The target was an anti-sigma factor antagonist from Actinomycetes.

Target sequence: MPNTFHCPLHVQREVDGLAVVVRAFGELDQDSVAQLSNELEVALAMATSPFPVVADLSGVTFFGSAGLNELLVRQRQARSARVPFRVVAAHRIVLRPIEASGLEQVLELYPDVDQALAAGHSGRTAG

Starting minibinder sequence: NIYMEFIDEGRAAVRALPLEEEDREDLFEFLDILEKGVRRHGTVTIDVQIFFVERLRELYIKSLEANQ

Modelled complex:
Amino acid sequence: MPNTFHCPLHVQREVDGLAVVVRAFGELDQDSVAQLSNELEVALAMATSPFPVVADLSGVTFFGSAGLNELLVRQRQARSARVPFRVVAAHRIVLRPIEASGLEQVLELYPDVDQALAAGHSGRTAG
Amino acid sequence: NIYMEFIDEGRAAVRALPLEEEDREDLFEFLDILEKGVRRHGTVTIDVQIFFVERLRELYIKSLEANQ
């Protein structure tokens, strides 16, 4: 089966230990963001502090205003629920919009999932 | 459209305010990213609009304190 079901984004949710990891692959735009939004909303609602929810954007190939809005909304949800919310972003296509907007000042950013998971027990990144 | 109006007003404000050069460049890039989103069928949601305005205000205040 081809991967062209008119869905430019693939999102999967998995558990790693007691943390919840949500991975996105493809283009994150106005038409596709709902898939990520639905999974992050569920992950944050089911999470148990102090175990984090990790949004892994390392597979994202387009990131703009829809993505910025999604991260902002989920960060606010996580803060309200006192759940650590960590974002994995390594590629410039995701990092540039985050940096240009100043969103990195309110997000916990990590270069990979392993580092995002490790920070939960041995040290905390200050915003 | 109303999203492009917001972006145009934002550019005018970024141009007019006494901002540090690096901050001004960041804010122009932020607005460019928003514009690309609008051209790809996107919007600039009210949450993102508010975030931009608050960021602009924060950087402007920073520039005033740096020049005291």

All structures and binding outcomes described here were computed predictions, and none was measured experimentally.

The first candidate made the mutations I33S and F51M in the starting design, the initial reference. Binder Ile33, in helix 2, had rested on target Pro97, and binder Phe51, in helix 3, on target Leu72, Ser101 and Leu103. The candidate ranked lower and could not be placed reliably on the target. Both mutations may have reduced nonpolar packing, but their effects could not be separated.

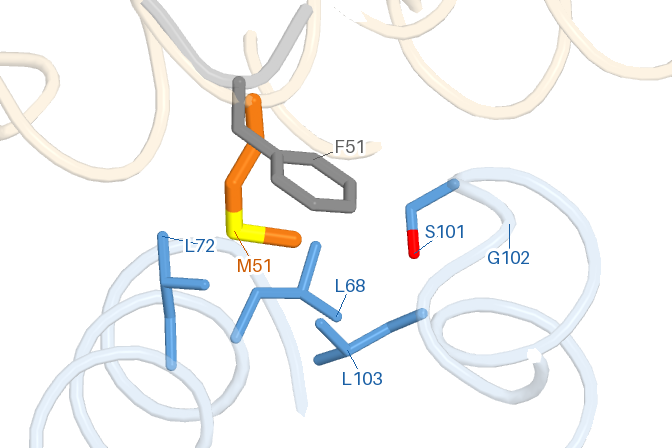
F51M is overlaid on the reference pose near target Leu72, Ser101 and Leu103, with the old side chain gray, the new one orange and target residues blue. In every panel, a dashed line is a polar contact in that particular model; only those that persist from model to model count as bonds in the text.

Next came D26W with D47L. Binder Asp26 had only grazed target Ala100, while binder Asp47 had brushed target Asn69, Leu72, Val73 and Arg76. This pair ranked below the reference, with no dependable binding position. Perhaps at least one site was too polar or too cramped for a larger, hydrophobic side chain.

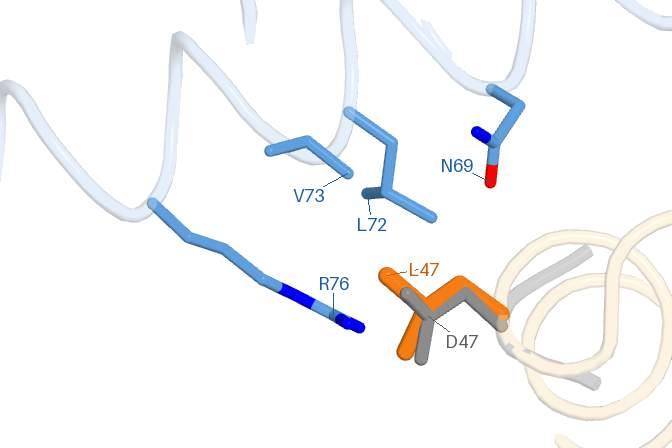
D47L is superimposed on the reference pose beside target Asn69, Leu72, Val73 and Arg76.

R55S replaced an arginine in the binder's helix 3 that had hydrogen-bonded to target Gln105. The candidate ranked lower, and its placement was uncertain. Serine can form hydrogen bonds too, but it was probably too short to reach this part of the target.

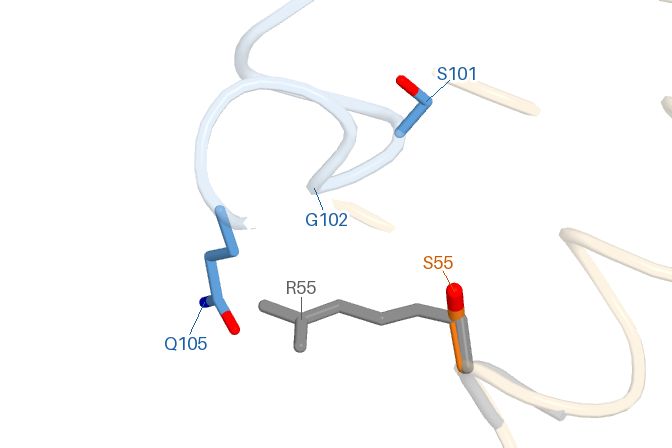
R55S is laid onto the reference pose near target Ser101, Gly102 and Gln105.

D47N turned the binder aspartate that skimmed target Asn69, Leu72, Val73 and Arg76 into its neutral amide counterpart. It ranked far higher and became the reference. Binder Asn47 hydrogen-bonded to target Asn69, although binder Arg40 lost its salt bridge to target Glu27. Asparagine is about the size of aspartate, but it can donate hydrogen bonds as well as accept them and costs less to shield from water, which likely suited this partly nonpolar site.

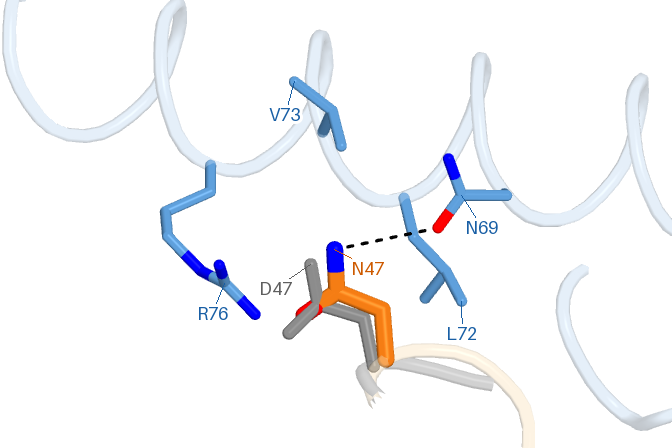
D47N is shown with target Asn69, Leu72, Val73 and Arg76.

D26I and R40E were made together in helix 2. In the new reference, binder Asp26 had formed a salt bridge with target Arg96 and touched target Ala100, while binder Arg40 had lain against target Phe62. The result ranked far lower, without a trustworthy complex. Charge offered a plausible reason: isoleucine cannot form a salt bridge, and binder Glu40 may have been repelled by target Glu27 and Asp29.

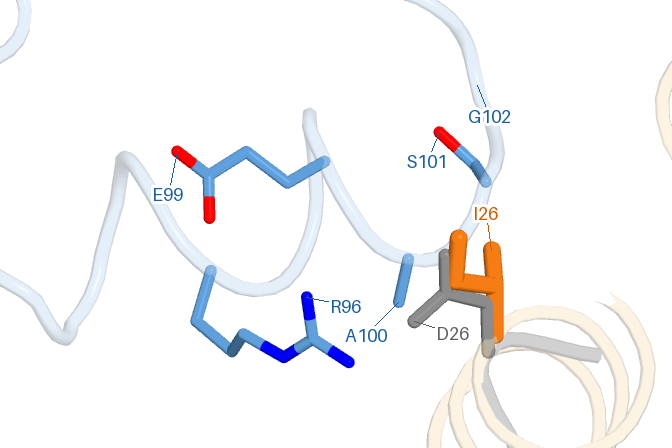
D26I is overlaid on the reference pose near target Arg96, Glu99 and Ala100.

Another candidate combined F51L and R55Y. Binder Phe51 had covered target Leu72, Ser101, Gly102 and Leu103, and binder Arg55 had leaned on target Gly102. It ranked far below the reference, and no clear binding position emerged. A rigid tyrosine may have fitted poorly where flexible arginine had been, though this pairing could not show whether the leucine contributed.

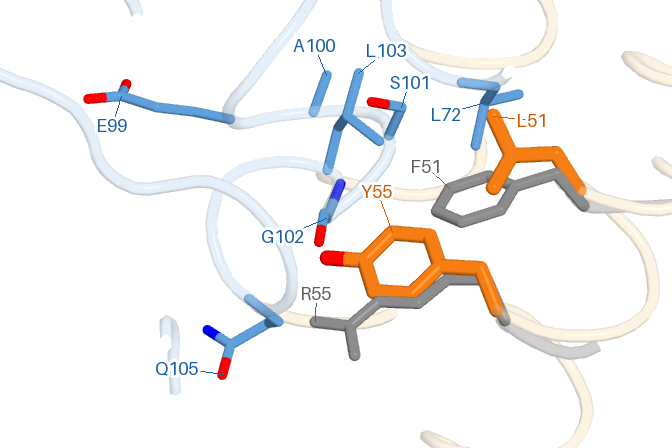
F51L and R55Y are superimposed on the reference pose beside target Leu72, Ser101, Gly102, Leu103 and Gln105.

F30Y was paired with T43N. Binder Phe30 had nestled against target Leu68, Ala100 and Ser101, whereas Thr43, in the binder's loop, had scarcely reached target Gln30. The pair ranked far lower and left the binder's position unresolved. Burying tyrosine's hydroxyl without a good partner could have been costly, but the loop mutation could also have been responsible.

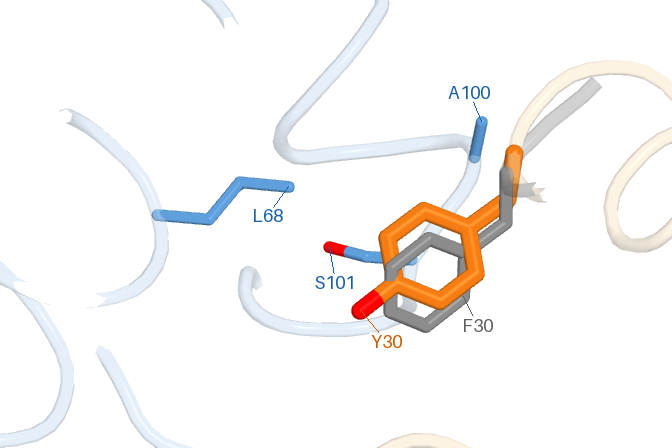
F30Y is laid onto the reference pose among target Leu68, Ala100 and Ser101.

F51Y and R55M changed the binder ring that had sat on target Leu72 and Ser101 through Leu103, along with the arginine beside target Gly102. This candidate ranked much lower, with no reliable placement. The added hydroxyl may have been unwelcome near the target's leucines, and methionine kept much of arginine's reach but none of its charge. Either could have mattered.

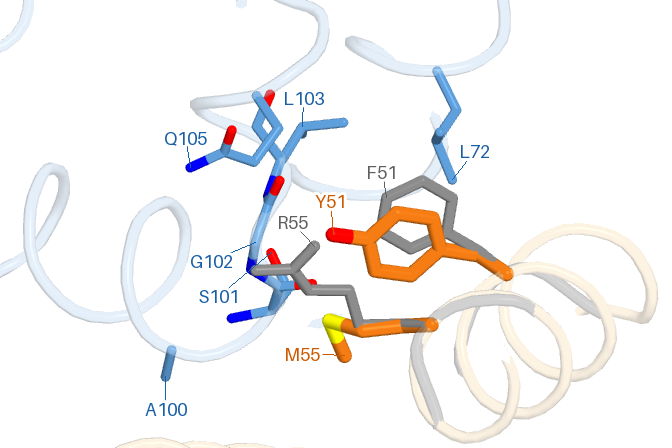
F51Y and R55M are overlaid on the reference pose near target Leu72, Gly102, Leu103 and Gln105.

T45P and R55H followed. Thr45, in the binder's loop, had both touched and hydrogen-bonded to target Asn69, while binder Arg55 had met target Gly102. The combination ranked far lower and gave no convincing complex. Proline lacks threonine's hydroxyl and backbone NH, and histidine is shorter than arginine and mostly neutral, so both sites may have lost interactions.

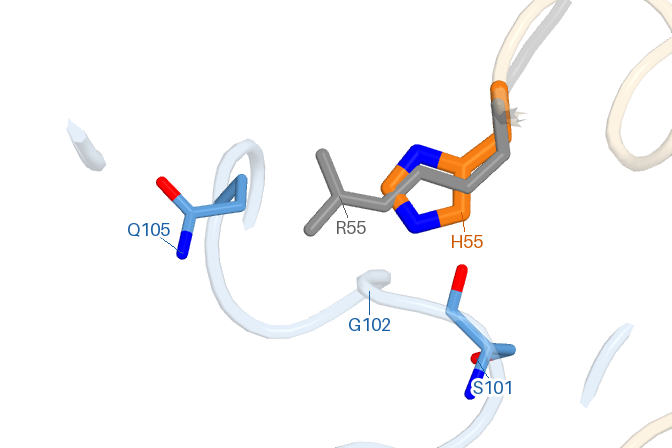
R55H is superimposed on the reference pose beside target Ser101, Gly102 and Gln105.

H41D came with R55V. Binder His41 had rested against target Asp29 and Gln30, and binder Arg55 against target Gly102. The candidate ranked far below the reference. Binder Asp41 kept those neighbors and hydrogen-bonded to the backbone of target Gln30, but it put a negative charge close to target Asp29. Binder Val55 only grazed target Ser101. Elsewhere, binder Arg40 regained its salt bridge to target Glu27, while binder Asp26 and Glu29 lost their interactions with target Arg96, and binder Ile33 left target Gly64. Repulsion and lost contacts probably outweighed the gains.

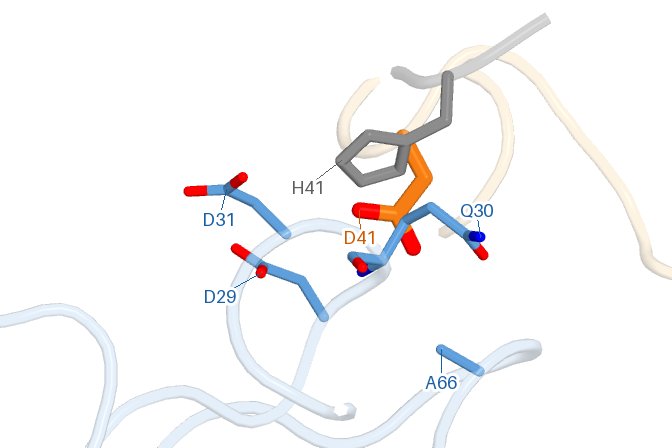
H41D is shown with target Asp29, Gln30 and Asp31.

T45P was then made alone, removing the binder threonine that had hydrogen-bonded to target Asn69. It ranked far lower, and the binder had no settled position. In this sequence background, the missing hydrogen bond or a stiffer loop was apparently hard to accommodate.

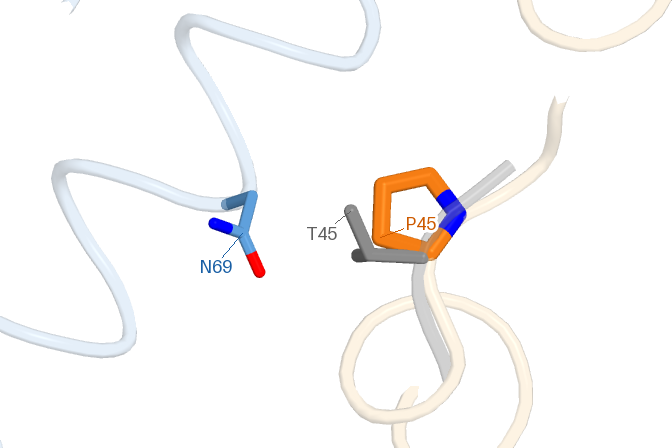
T45P is laid onto the reference pose next to target Asn69.

T45Q and R55S replaced the binder side chains that had met target Asn69 and Gly102, respectively. A much lower rank resulted, with no dependable placement. R55S had already been unfavorable alone in the starting design. Glutamine might also have been too long to reproduce threonine's hydrogen bond, but its share was unknown.

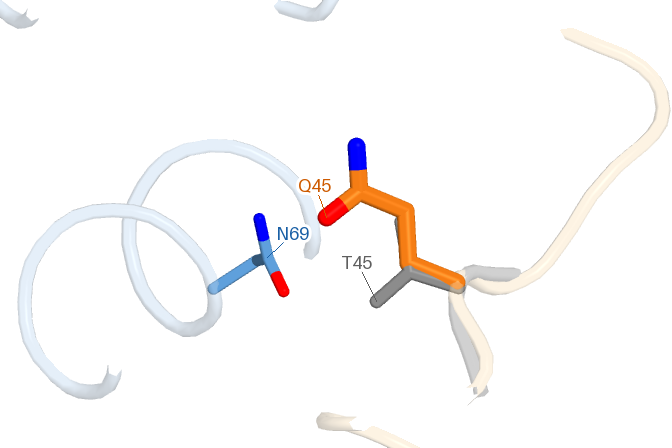
T45Q is overlaid on the reference pose next to target Asn69.

N47W exchanged the binder asparagine that had hydrogen-bonded to target Asn69 for tryptophan. The candidate ranked far lower and could not be positioned with confidence. The bulky ring probably crowded the site and gave up the amide's hydrogen bond, consistent with a preference here for something small, neutral and polar.

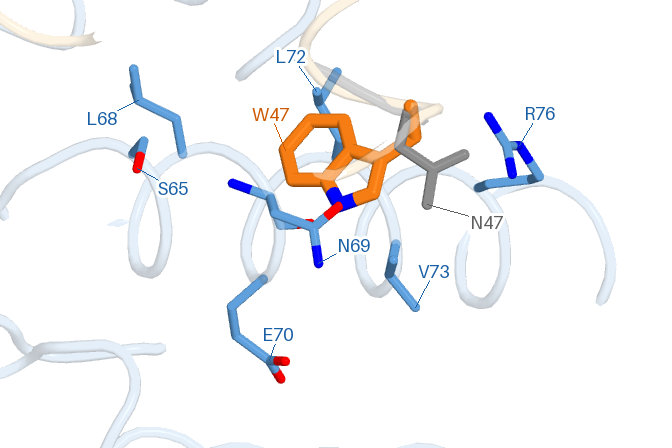
N47W is superimposed on the reference pose near target Asn69, Leu72, Val73 and Arg76.

K36E was combined with T45P. Binder Lys36, in helix 2, had made no lasting contact with the target, and binder Thr45 had hydrogen-bonded to target Asn69. This pair ranked higher, and both mutations joined D47N in the reference. Binder Pro45 lay against target Asn69 without the hydrogen bond, binder Glu36 had no consistent partner, and binder Phe30 lost touch with target Leu68. Since T45P alone had ranked far lower, K36E made the difference in the presence of proline, although the contacts did not explain why. An effect on overall charge or helix stability was possible.

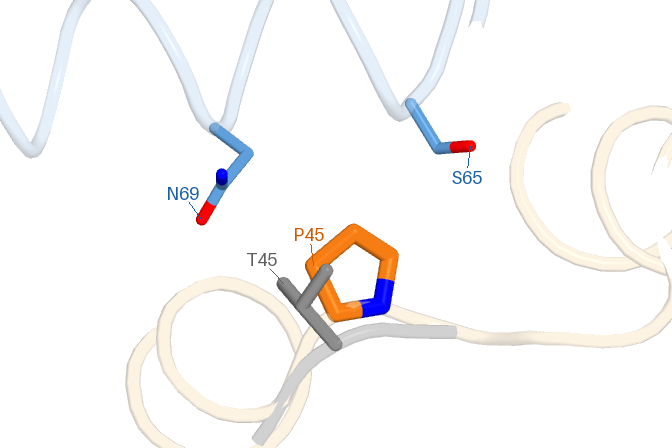
T45P is shown with target Ser65 and Asn69.

L34H and V48M were made next. Binder Leu34 had lightly brushed target Ser65, and binder Val48 had fitted against target Leu68 and Asn69. The candidate ranked far below the reference, its binding position unclear. Methionine may have been too long for valine's space, or histidine may have disturbed the binder's own packing.

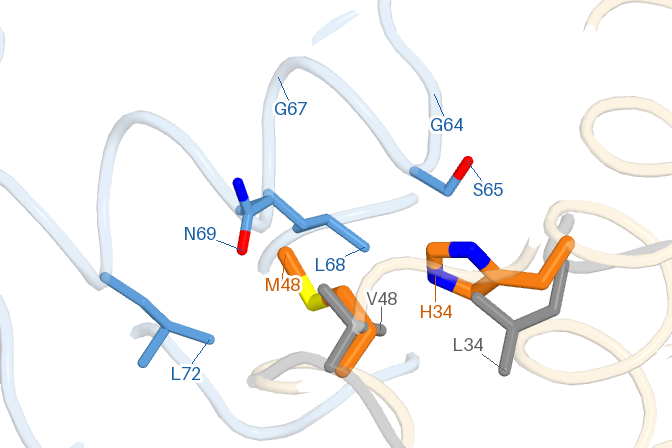
V48M and L34H are laid onto the reference pose near target Ser65, Leu68 and Asn69.

E29D was paired with F51L. Binder Glu29 had formed a salt bridge with target Arg96 and touched target Ala100, while binder Phe51 had covered target Leu72, Ser101, Gly102 and Leu103. Ranking higher, this candidate became the reference. Binder Asp29 kept the salt bridge and lay against target Arg96, and binder Leu51 retained the ring's partners except target Gly102. Elsewhere, binder Glu36 reached target Phe62, binder Arg40 formed a salt bridge with target Glu27, and binder Arg55 met target Ser101. Smaller side chains of similar chemistry may have let the helices settle better, though neither mutation could be credited alone. Leucine's acceptance here suggested that R55Y had been the larger problem in their earlier pairing, albeit in a different background.

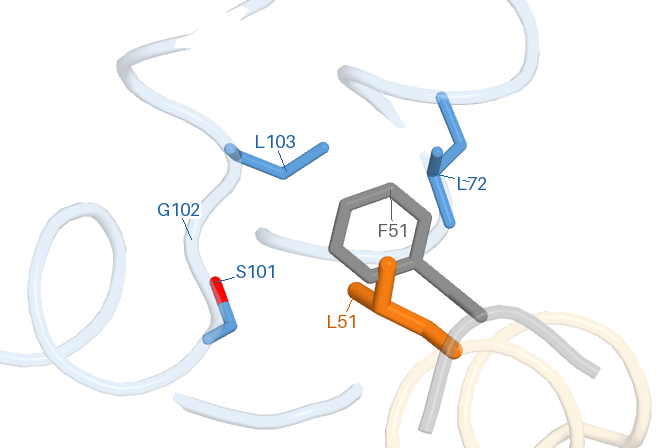
F51L is shown with target Leu72, Ser101, Gly102 and Leu103.

That candidate was the best overall. Carrying E29D, K36E, T45P, D47N and F51L, it ranked far higher than the starting design and had a confidently predicted interface.

Final sequence: NIYMEFIDEGRAAVRALPLEEEDREDLFDFLDILEEGVRRHGTVPINVQILFVERLRELYIKSLEANQ

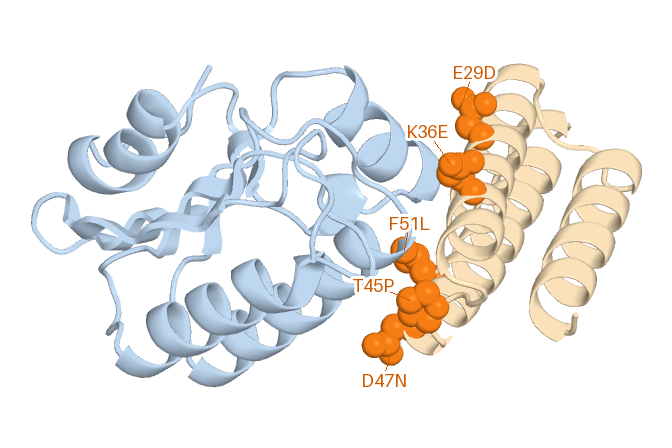
The whole final complex is shown with the target pale blue, the binder pale orange and side chains that differ from the start as orange spheres.

Against this target, the predictions favored a nonpolar center flanked by complementary charges. In the center, binder Phe30 met target Ala100 and Ser101, binder Ile33 met target Gly64 and Pro97, and binder Val48 met target Leu68 and Asn69. Leucine or phenylalanine at binder position 51 covered target Leu72 and Leu103. The clearest single preference was for a small neutral amide at binder position 47, hydrogen-bonded to target Asn69.

At the edges, the predictions favored acidic residues at binder positions 26 and 29 facing target Arg96, and binder Arg40 facing target Glu27 and Asp29, with binder His41 alongside. They also favored keeping binder Arg55 near target Ser101 and Gly102, since every candidate that replaced it ranked lower. Binder Pro45 was favored only together with Glu36.

The binder changes to avoid, by these predictions, were bulk at position 47, a short side chain at 55, negative charge at 40 or 41, and added polarity at the nonpolar positions. The latter two cautions were less certain because they rested entirely on paired mutations.